User: A phenylalanine sits on a strand of the molybdopterin synthase sulfur carrier subunit, amid a hydrophobic patch bordered by glutamates. That patch is the site for a nanobody, with both chains numbered sequentially.

Target: MVPRCQVEVLYFAKSAEIAGIRSETISVPQEIKALQLWNEIETRHPGLADVRNQVIFAVRQEYVELGDQLLLLQSGDEIAIIPPISGG

Starting nanobody: QVQLQESGGGLVQAGGSLRLSCAASGRTFRLKAMGWFRQAPGKEREFVATVKLIDGSTVYADFVKGRFTLSRDNAKNMVYLQMNSLKPEDTAVYYCGALRLLIGLGSPDLVAYWGQGTQVTVSS

The predicted pose of the binder on its target:
Amino acid sequence: MVPRCQVEVLYFAKSAEIAGIRSETISVPQEIKALQLWNEIETRHPGLADVRNQVIFAVRQEYVELGDQLLLLQSGDEIAIIPPISGG
Amino acid sequence: QVQLQESGGGLVQAGGSLRLSCAASGRTFRLKAMGWFRQAPGKEREFVATVKLIDGSTVYADFVKGRFTLSRDNAKNMVYLQMNSLKPEDTAVYYCGALRLLIGLGSPDLVAYWGQGTQVTVSS
Repeated sequence: MVPRCQVEVLYFAKSAEIAGIRSETISVPQEIKALQLWNEIETRHPGLADVRNQVIFAVRQEYVELGDQLLLLQSGDEIAIIPPISGG
Repeated sequence: QVQLQESGGGLVQAGGSLRLSCAASGRTFRLKAMGWFRQAPGKEREFVATVKLIDGSTVYADFVKGRFTLSRDNAKNMVYLQMNSLKPEDTAVYYCGALRLLIGLGSPDLVAYWGQGTQVTVSS
């Protein structure tokens, strides 16, 4: 069984509106695929499905594509749900 | 949570200078950057300058390069915006912003905490 850790999820703009909060701490497996991490977050806030294809997912300040990429997390890591930035 | 308090705004003649200050208090240890944004009447809030708290590197909007200097004092959780050669078009409410990400430093949408704003008015 993979150990779990406590990570902080940061929500911005539309994703914060959907989640109803700007940040929260959640427990997730330390070893997890990026898509599965998104699924853990979406399970907590089902409305995030509406923006799934629009948001940028970042782990420890680095963009991560939602897919089979394996992430190695530690407690205190930050996960950011970043909305698309409107073009000017 | 983090609270931001701006100071230093006011009325100044064109060509003049002002120094804005922003103090951060509360749980500041997670902050990665701080900066300034401004909003003129009828316009959207726009980026002015951001400094990374770890190393002091700065990013400026094109319109303010060379006239404004952003600095920080990490021991006091303060940032300062020295505004020189002010123009009437610099008139706006200036907001301090604190960021938890180093991604998108110029985006108002990625600011985690805002101050109340301080008015800067530049007369001709």

How do they meet?

Expert: Mostly through the nanobody's CDR3 loop, which covers the target's Phe12 and Ile82, while arginines from CDR1 and CDR3 reach the glutamates. Every structure and binding effect here is computed, not measured. Each candidate mutates the incumbent, the best nanobody so far.

User: What does K32Y do? In CDR1, Lys32 grazes the target's Gln61.

Expert: It is predicted to be harmful, and no reliable pose emerges. So light a contact hardly explains that.

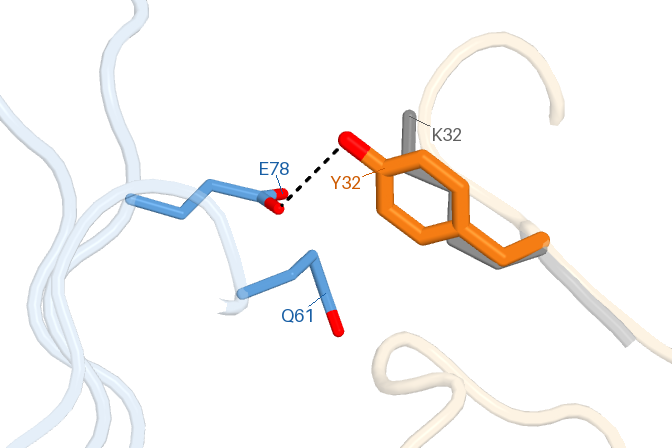
K32Y near the target's Gln61 and Glu78, with the old side chain gray, the new one orange and target residues blue. These views use one predicted model apiece and draw its polar contacts as dashes; the text counts only contacts that most of the models share.

User: And I103M? In CDR3, Ile103 rests on the target's Gln61, Tyr63 and Ile82.

Expert: This is predicted to be harmless, though no gain, so the incumbent stays. Methionine keeps those contacts and adds the target's Ala58; either hydrophobic side chain seems to fit.

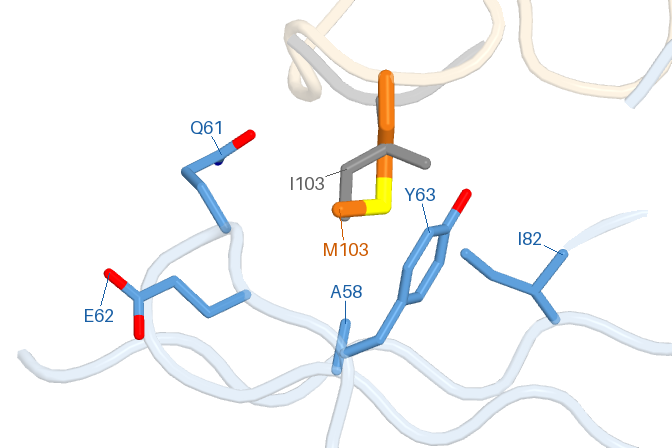
I103M among the target's Ala58, Gln61, Glu62, Tyr63 and Ile82.

User: Take R100H with D109Y, both in CDR3. Arg100 forms salt bridges with the target's Glu8 and Glu78, lies against Leu10 and makes a backbone hydrogen bond to Gln61. Asp109 touches the target's Ala13.

Expert: The candidate is a poorer predicted binder, without a dependable pose. Shorter, mostly neutral histidine probably cannot bridge the glutamates, though tyrosine may share the blame.

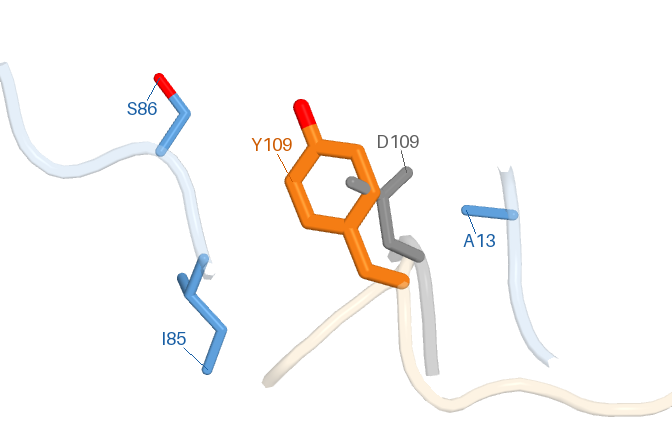
D109Y beside the target's Ala13, Ile85 and Ser86.

User: What if R100K changes that bridging arginine, alongside S107H? In CDR3, Ser107 brushes the target's Ile85.

Expert: Together they are predicted to be harmful, leaving the pose uncertain. Lysine keeps the charge but lacks arginine's broad hydrogen-bonding tip, which may matter; histidine's effect cannot be separated.

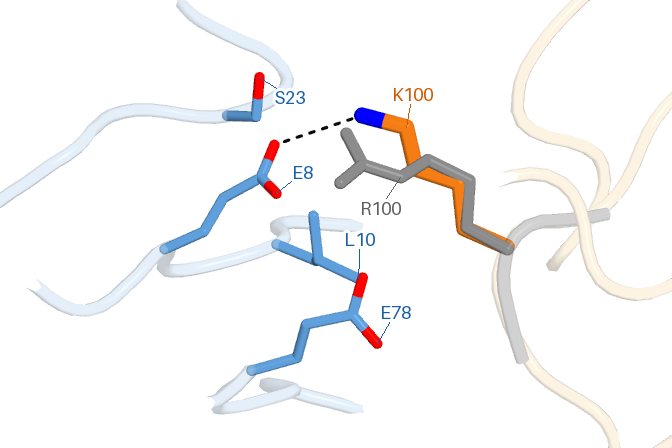
R100K with the target's Glu8, Leu10, Ser23 and Glu78.

User: How about L102E, S107A and V111I in CDR3? Leu102 and Val111 make backbone hydrogen bonds to the target's Gln61 and Arg22 respectively, and Ser107 skims its Ile85.

Expert: That gives a poorer predicted binder with no settled pose. A new negative charge may be unwelcome near an acidic site, but no mutation is isolated.

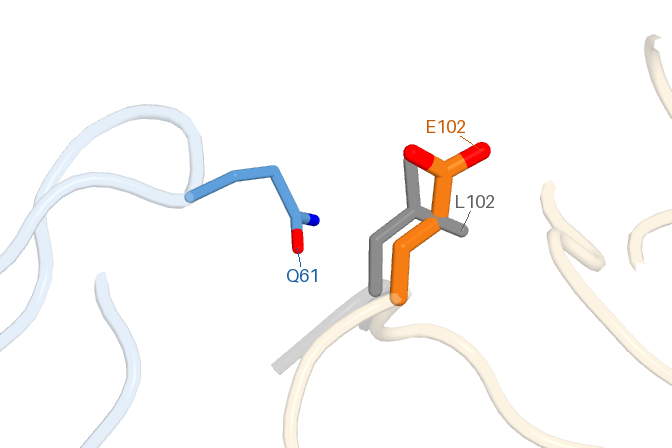
L102E next to the target's Gln61.

User: Consider R30K, I103M and L110V. In CDR1, Arg30 pairs with the target's Glu78. In CDR3, Ile103 contacts the target's Gln61, Tyr63 and Ile82, and Leu110 its Phe12, Ile82 and Pro83.

Expert: This is a better predicted binder and becomes the incumbent. Lys30 pairs with the target's Glu8 instead, Met103 adds its Ala58 and Glu62, and Val110 only grazes leucine's former partners. Methionine alone made little difference, so the gain presumably involves the other mutations or the combination.

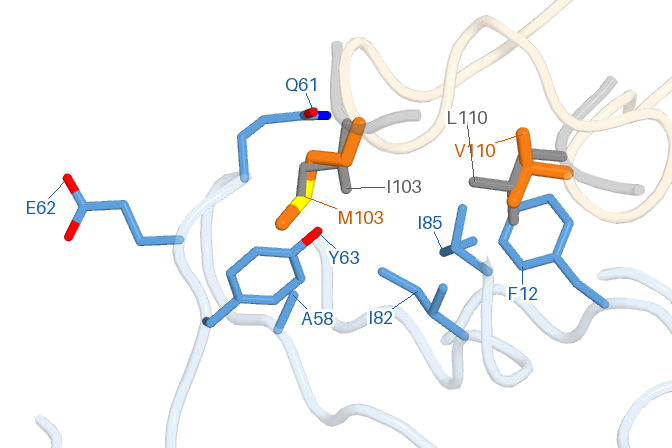
I103M and L110V with the target's Phe12, Ala58, Tyr63, Ile82 and neighbors.

User: What about K30Y, where Lys30 has that salt bridge to the target's Glu8?

Expert: It is predicted to be very harmful, and no convincing pose remains. Tyrosine cannot supply the positive charge that probably suits this acidic edge.

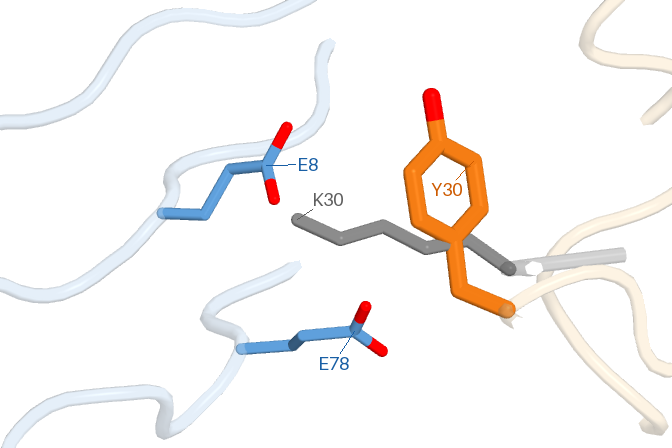
K30Y near the target's Glu8 and Glu78.

User: And L101N? In CDR3, Leu101 nestles against the target's Phe12, Ala80 and Ile82.

Expert: The result is a much poorer predicted binder that cannot be placed reliably. Asparagine is similar in size but polar, and burying its amide on this hydrophobic patch is probably costly.

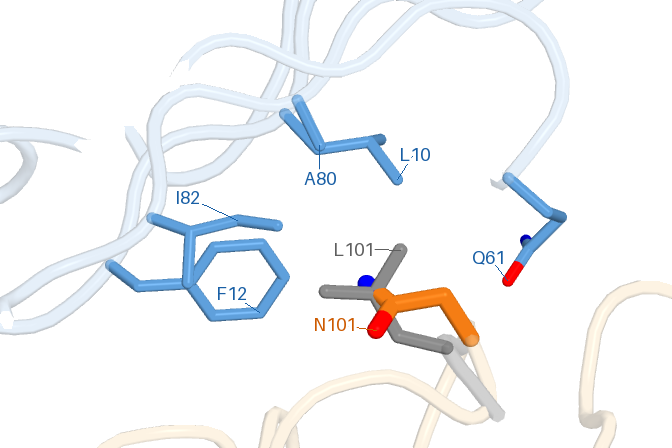
L101N, laid onto the earlier design's pose, among the target's Leu10, Phe12, Gln61, Ala80 and Ile82.

User: What does R100L do alone? Arg100 bridges the target's Glu8 and Glu78 and touches its Leu10 and Gln61.

Expert: This mutation is predicted to be severely harmful, with no trustworthy pose. Leucine could offer hydrophobic contact but no salt bridges, suggesting that those bridges anchor the loop.

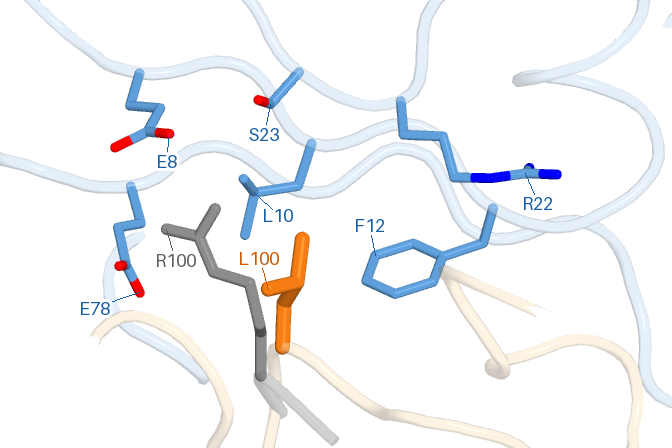
R100L with the target's Glu8, Leu10, Glu78 and nearby residues.

User: Suppose R100L, at that same arginine, comes with V110L, where Val110 lightly meets the target's Phe12, Ile82 and Pro83.

Expert: It is a far poorer predicted binder, again lacking a clear pose. A larger side chain at 110 apparently cannot replace the lost salt bridges.

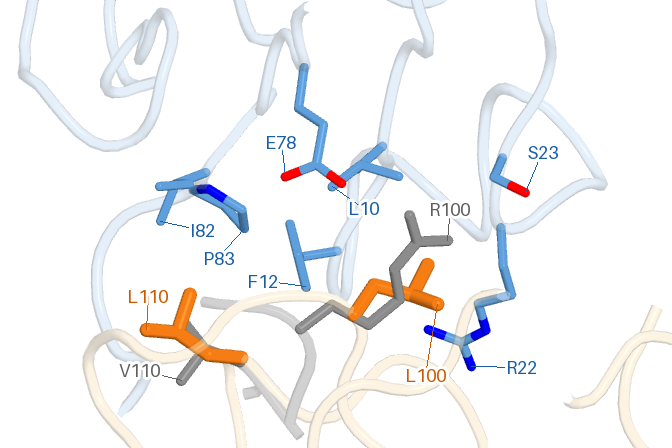
R100L and V110L with the target's Leu10, Phe12, Glu78, Ile82, Pro83 and neighbors.

User: What of G104D? In CDR3, Gly104 just reaches the target's Ile85.

Expert: It is predicted to be strongly harmful, and the pose becomes unreliable. The loop may need glycine's flexibility, or a charge may fit badly beside that hydrophobic residue.

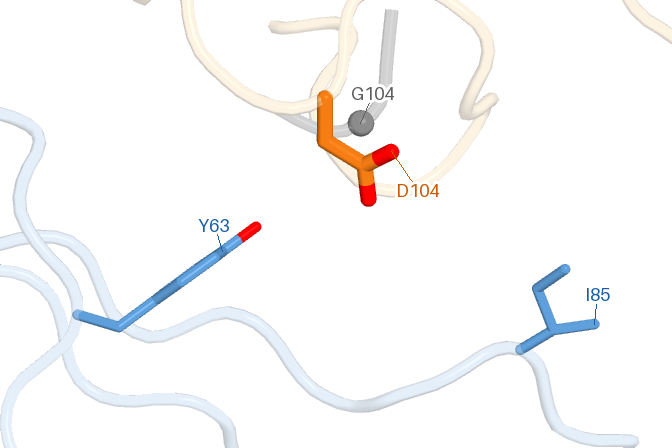
G104D near the target's Tyr63 and Ile85.

User: Take L101I with G106R. Leu101 sits on the target's Phe12, Ala80 and Ile82, while Gly106 in CDR3 has no lasting target contact.

Expert: The pair is predicted to be helpful and carries forward. Ile101 keeps the target's Phe12 and Ile82, trading Ala80 for Gln61, and Met103 loses the target's Ala58 and Glu62. Arg106 finds no steady partner, so the contacts leave the gain unexplained.

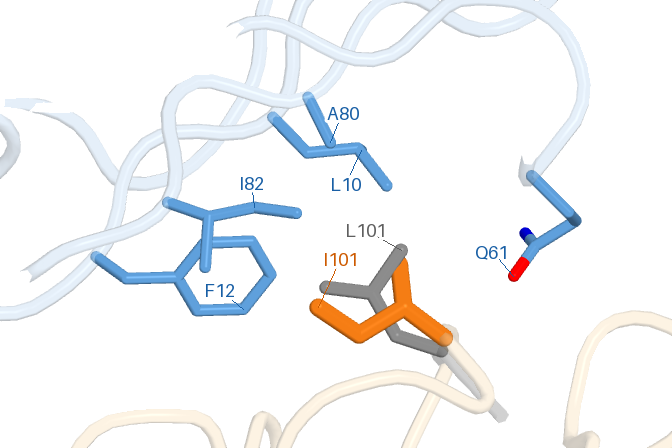
L101I among the target's Leu10, Phe12, Gln61, Ala80 and Ile82.

User: And D109N with V110I? In the incumbent, Asp109 lies on the target's Ala13 and Val110 on its Pro83.

Expert: This makes a much poorer predicted binder. Asn109 touches the target's Ala13 and Pro83, Ile110 only skims its Phe12 and Ile82, and Met103 regains its Ala58. Arg100 loses the backbone hydrogen bond to the target's Gln61, so one or both mutations may shift the loop.

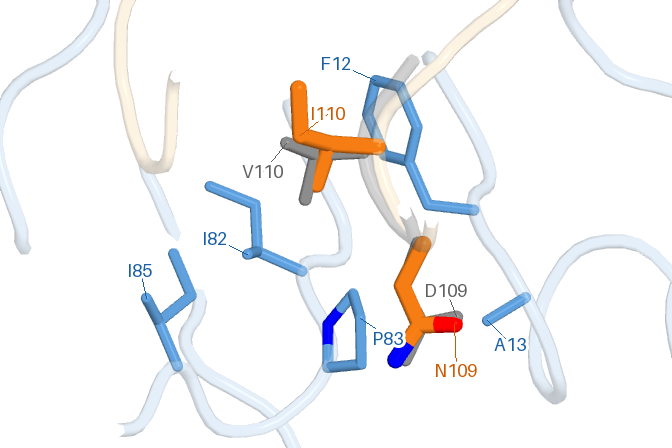
D109N and V110I with the target's Phe12, Ala13, Ile82, Pro83 and Ile85.

User: How does R100L fare with M103I? Arg100 holds the target's Glu8 and Glu78, and Met103 covers its Gln61, Tyr63 and Ile82.

Expert: They are predicted to be very harmful, yielding no credible pose. Losing arginine probably suffices, given the earlier result for R100L alone.

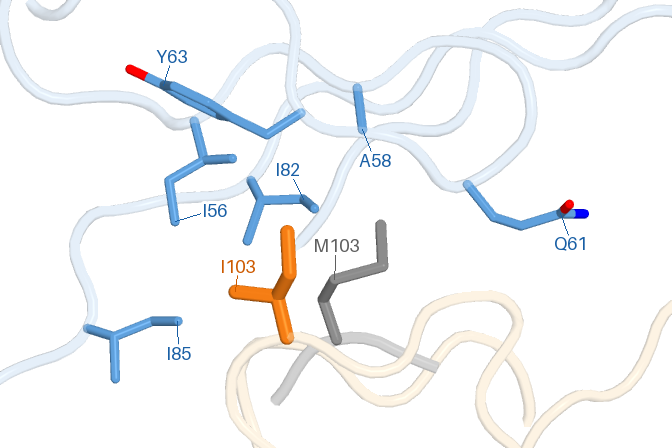
M103I with the target's Ala58, Gln61, Tyr63, Ile82 and neighbors.

User: What about D109W, at the aspartate touching the target's Ala13?

Expert: The candidate is a poorer predicted binder. Tryptophan still touches only that alanine, so its bulk seems to gain nothing, while aspartate may help shape the loop.

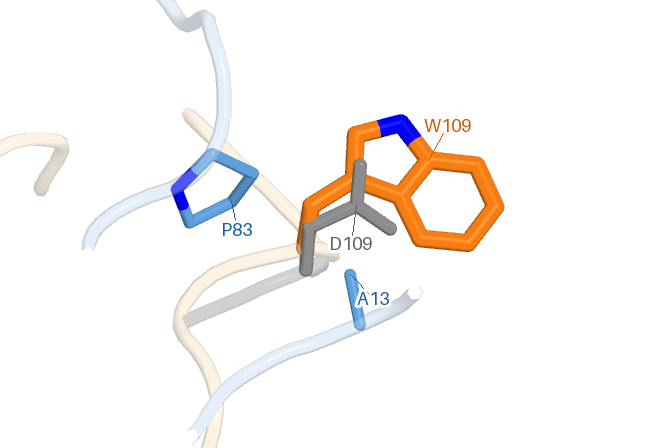
D109W beside the target's Ala13 and Pro83.

User: And K30H with D109S? Lys30 pairs with the target's Glu8, and Asp109 meets its Ala13.

Expert: That combination is predicted to be harmful. His30 has no steady contact, Ser109 grazes the target's Phe12, Ala13, Pro83 and Ile85, and the binder's Ser107 settles onto that isoleucine. The lost salt bridge is a plausible cause, though serine could contribute.

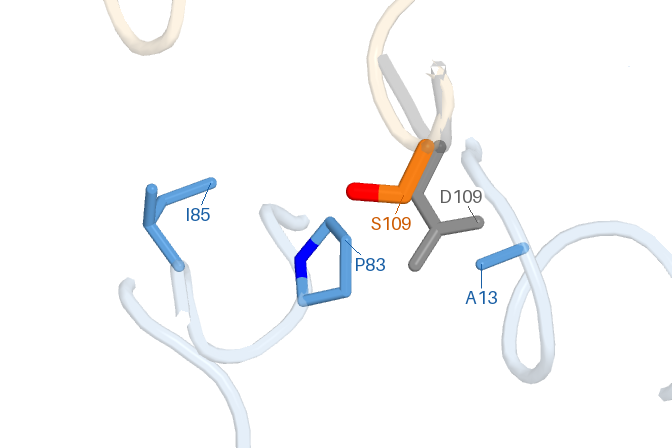
D109S near the target's Ala13, Pro83 and Ile85.

User: What does I101L do? Ile101 contacts the target's Phe12, Gln61 and Ile82.

Expert: It gives a better predicted binder, the new incumbent. Leucine regains the target's Ala80 in place of Gln61, probably fitting the patch more closely. This also points to G106R as the source of the earlier gain, perhaps through loop shape or long-range attraction to the acidic target.

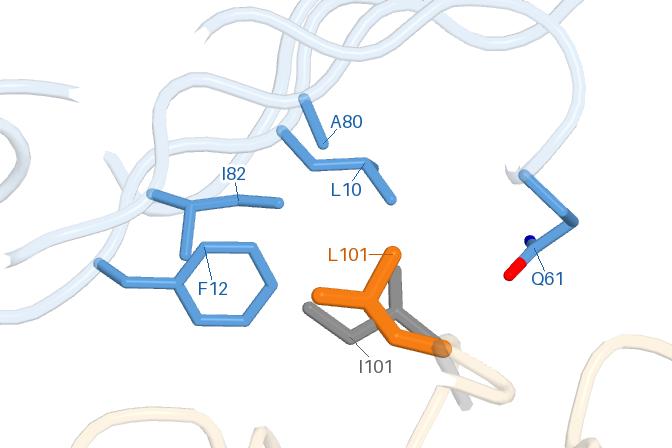
I101L among the target's Leu10, Phe12, Gln61, Ala80 and Ile82.

User: Consider K30R, M103I and V110L. Lys30 pairs with the target's Glu8, Met103 touches its Gln61, Glu62, Tyr63 and Ile82, and Val110 its Pro83.

Expert: Reverting all three is predicted to be highly harmful. Arg30 only brushes the target's Glu8, and Ile103 loses its Glu62. Leu110 spreads over the target's Phe12, Ile82, Pro83 and Ile85, and Leu101 adds its Gln61. Extra packing may not offset the lost salt bridge, but no single mutation is isolated.

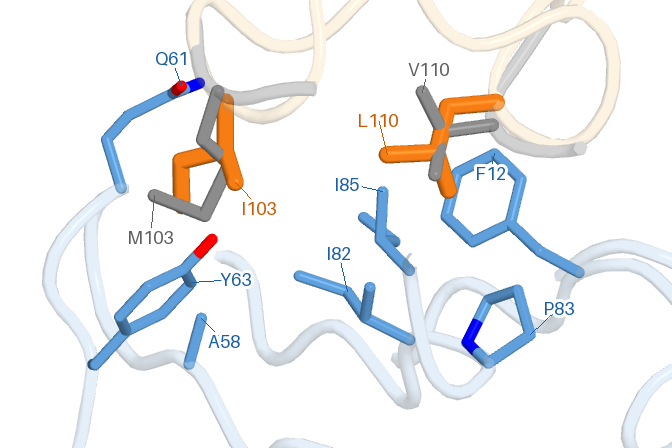
M103I and V110L with the target's Phe12, Gln61, Tyr63, Ile82, Pro83 and neighbors.

User: Which design comes out best overall?

Expert: The one carrying R30K, I103M, G106R and L110V. It is a far better predicted binder than the start, with a confidently modelled interface.

Final nanobody: QVQLQESGGGLVQAGGSLRLSCAASGRTFKLKAMGWFRQAPGKEREFVATVKLIDGSTVYADFVKGRFTLSRDNAKNMVYLQMNSLKPEDTAVYYCGALRLLMGLRSPDVVAYWGQGTQVTVSS

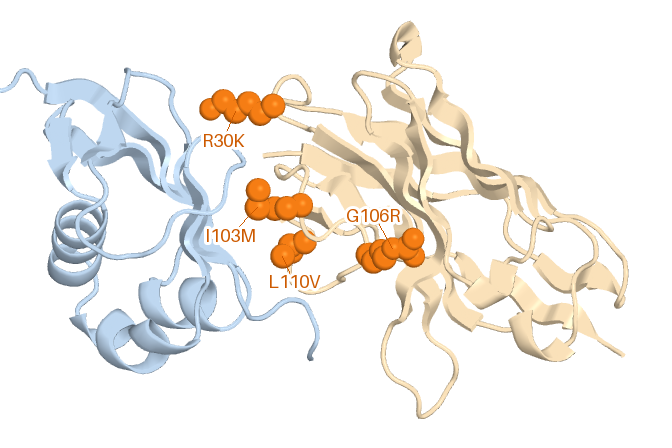
The final complex, with the target pale blue, the binder pale orange and side chains that differ from the start as orange spheres.

User: What does this target want from a binder?

Expert: The predictions favor positive charges at its acidic edge and aliphatic side chains on its hydrophobic patch. That means the binder's Arg100 bridging the target's Glu8 and Glu78, Lys30 pairing with the target's Glu8, and Leu101 on its Phe12, Ala80 and Ile82. The binder's Leu102 and Ala112 add backbone hydrogen bonds to the target's Gln61 and Arg22, and its Tyr113 rests on that arginine.

They also favor the binder's Met103, over the target's Tyr63 and Ile82, and a compact Val110 on its Pro83, though only as a set with Lys30. Arg106 appears helpful without steady contact.

In the binder, they argue against replacing Arg100, removing the charge at 30, putting a polar residue at 101 or aspartate at 104, and adding aromatic bulk at 32 or 109.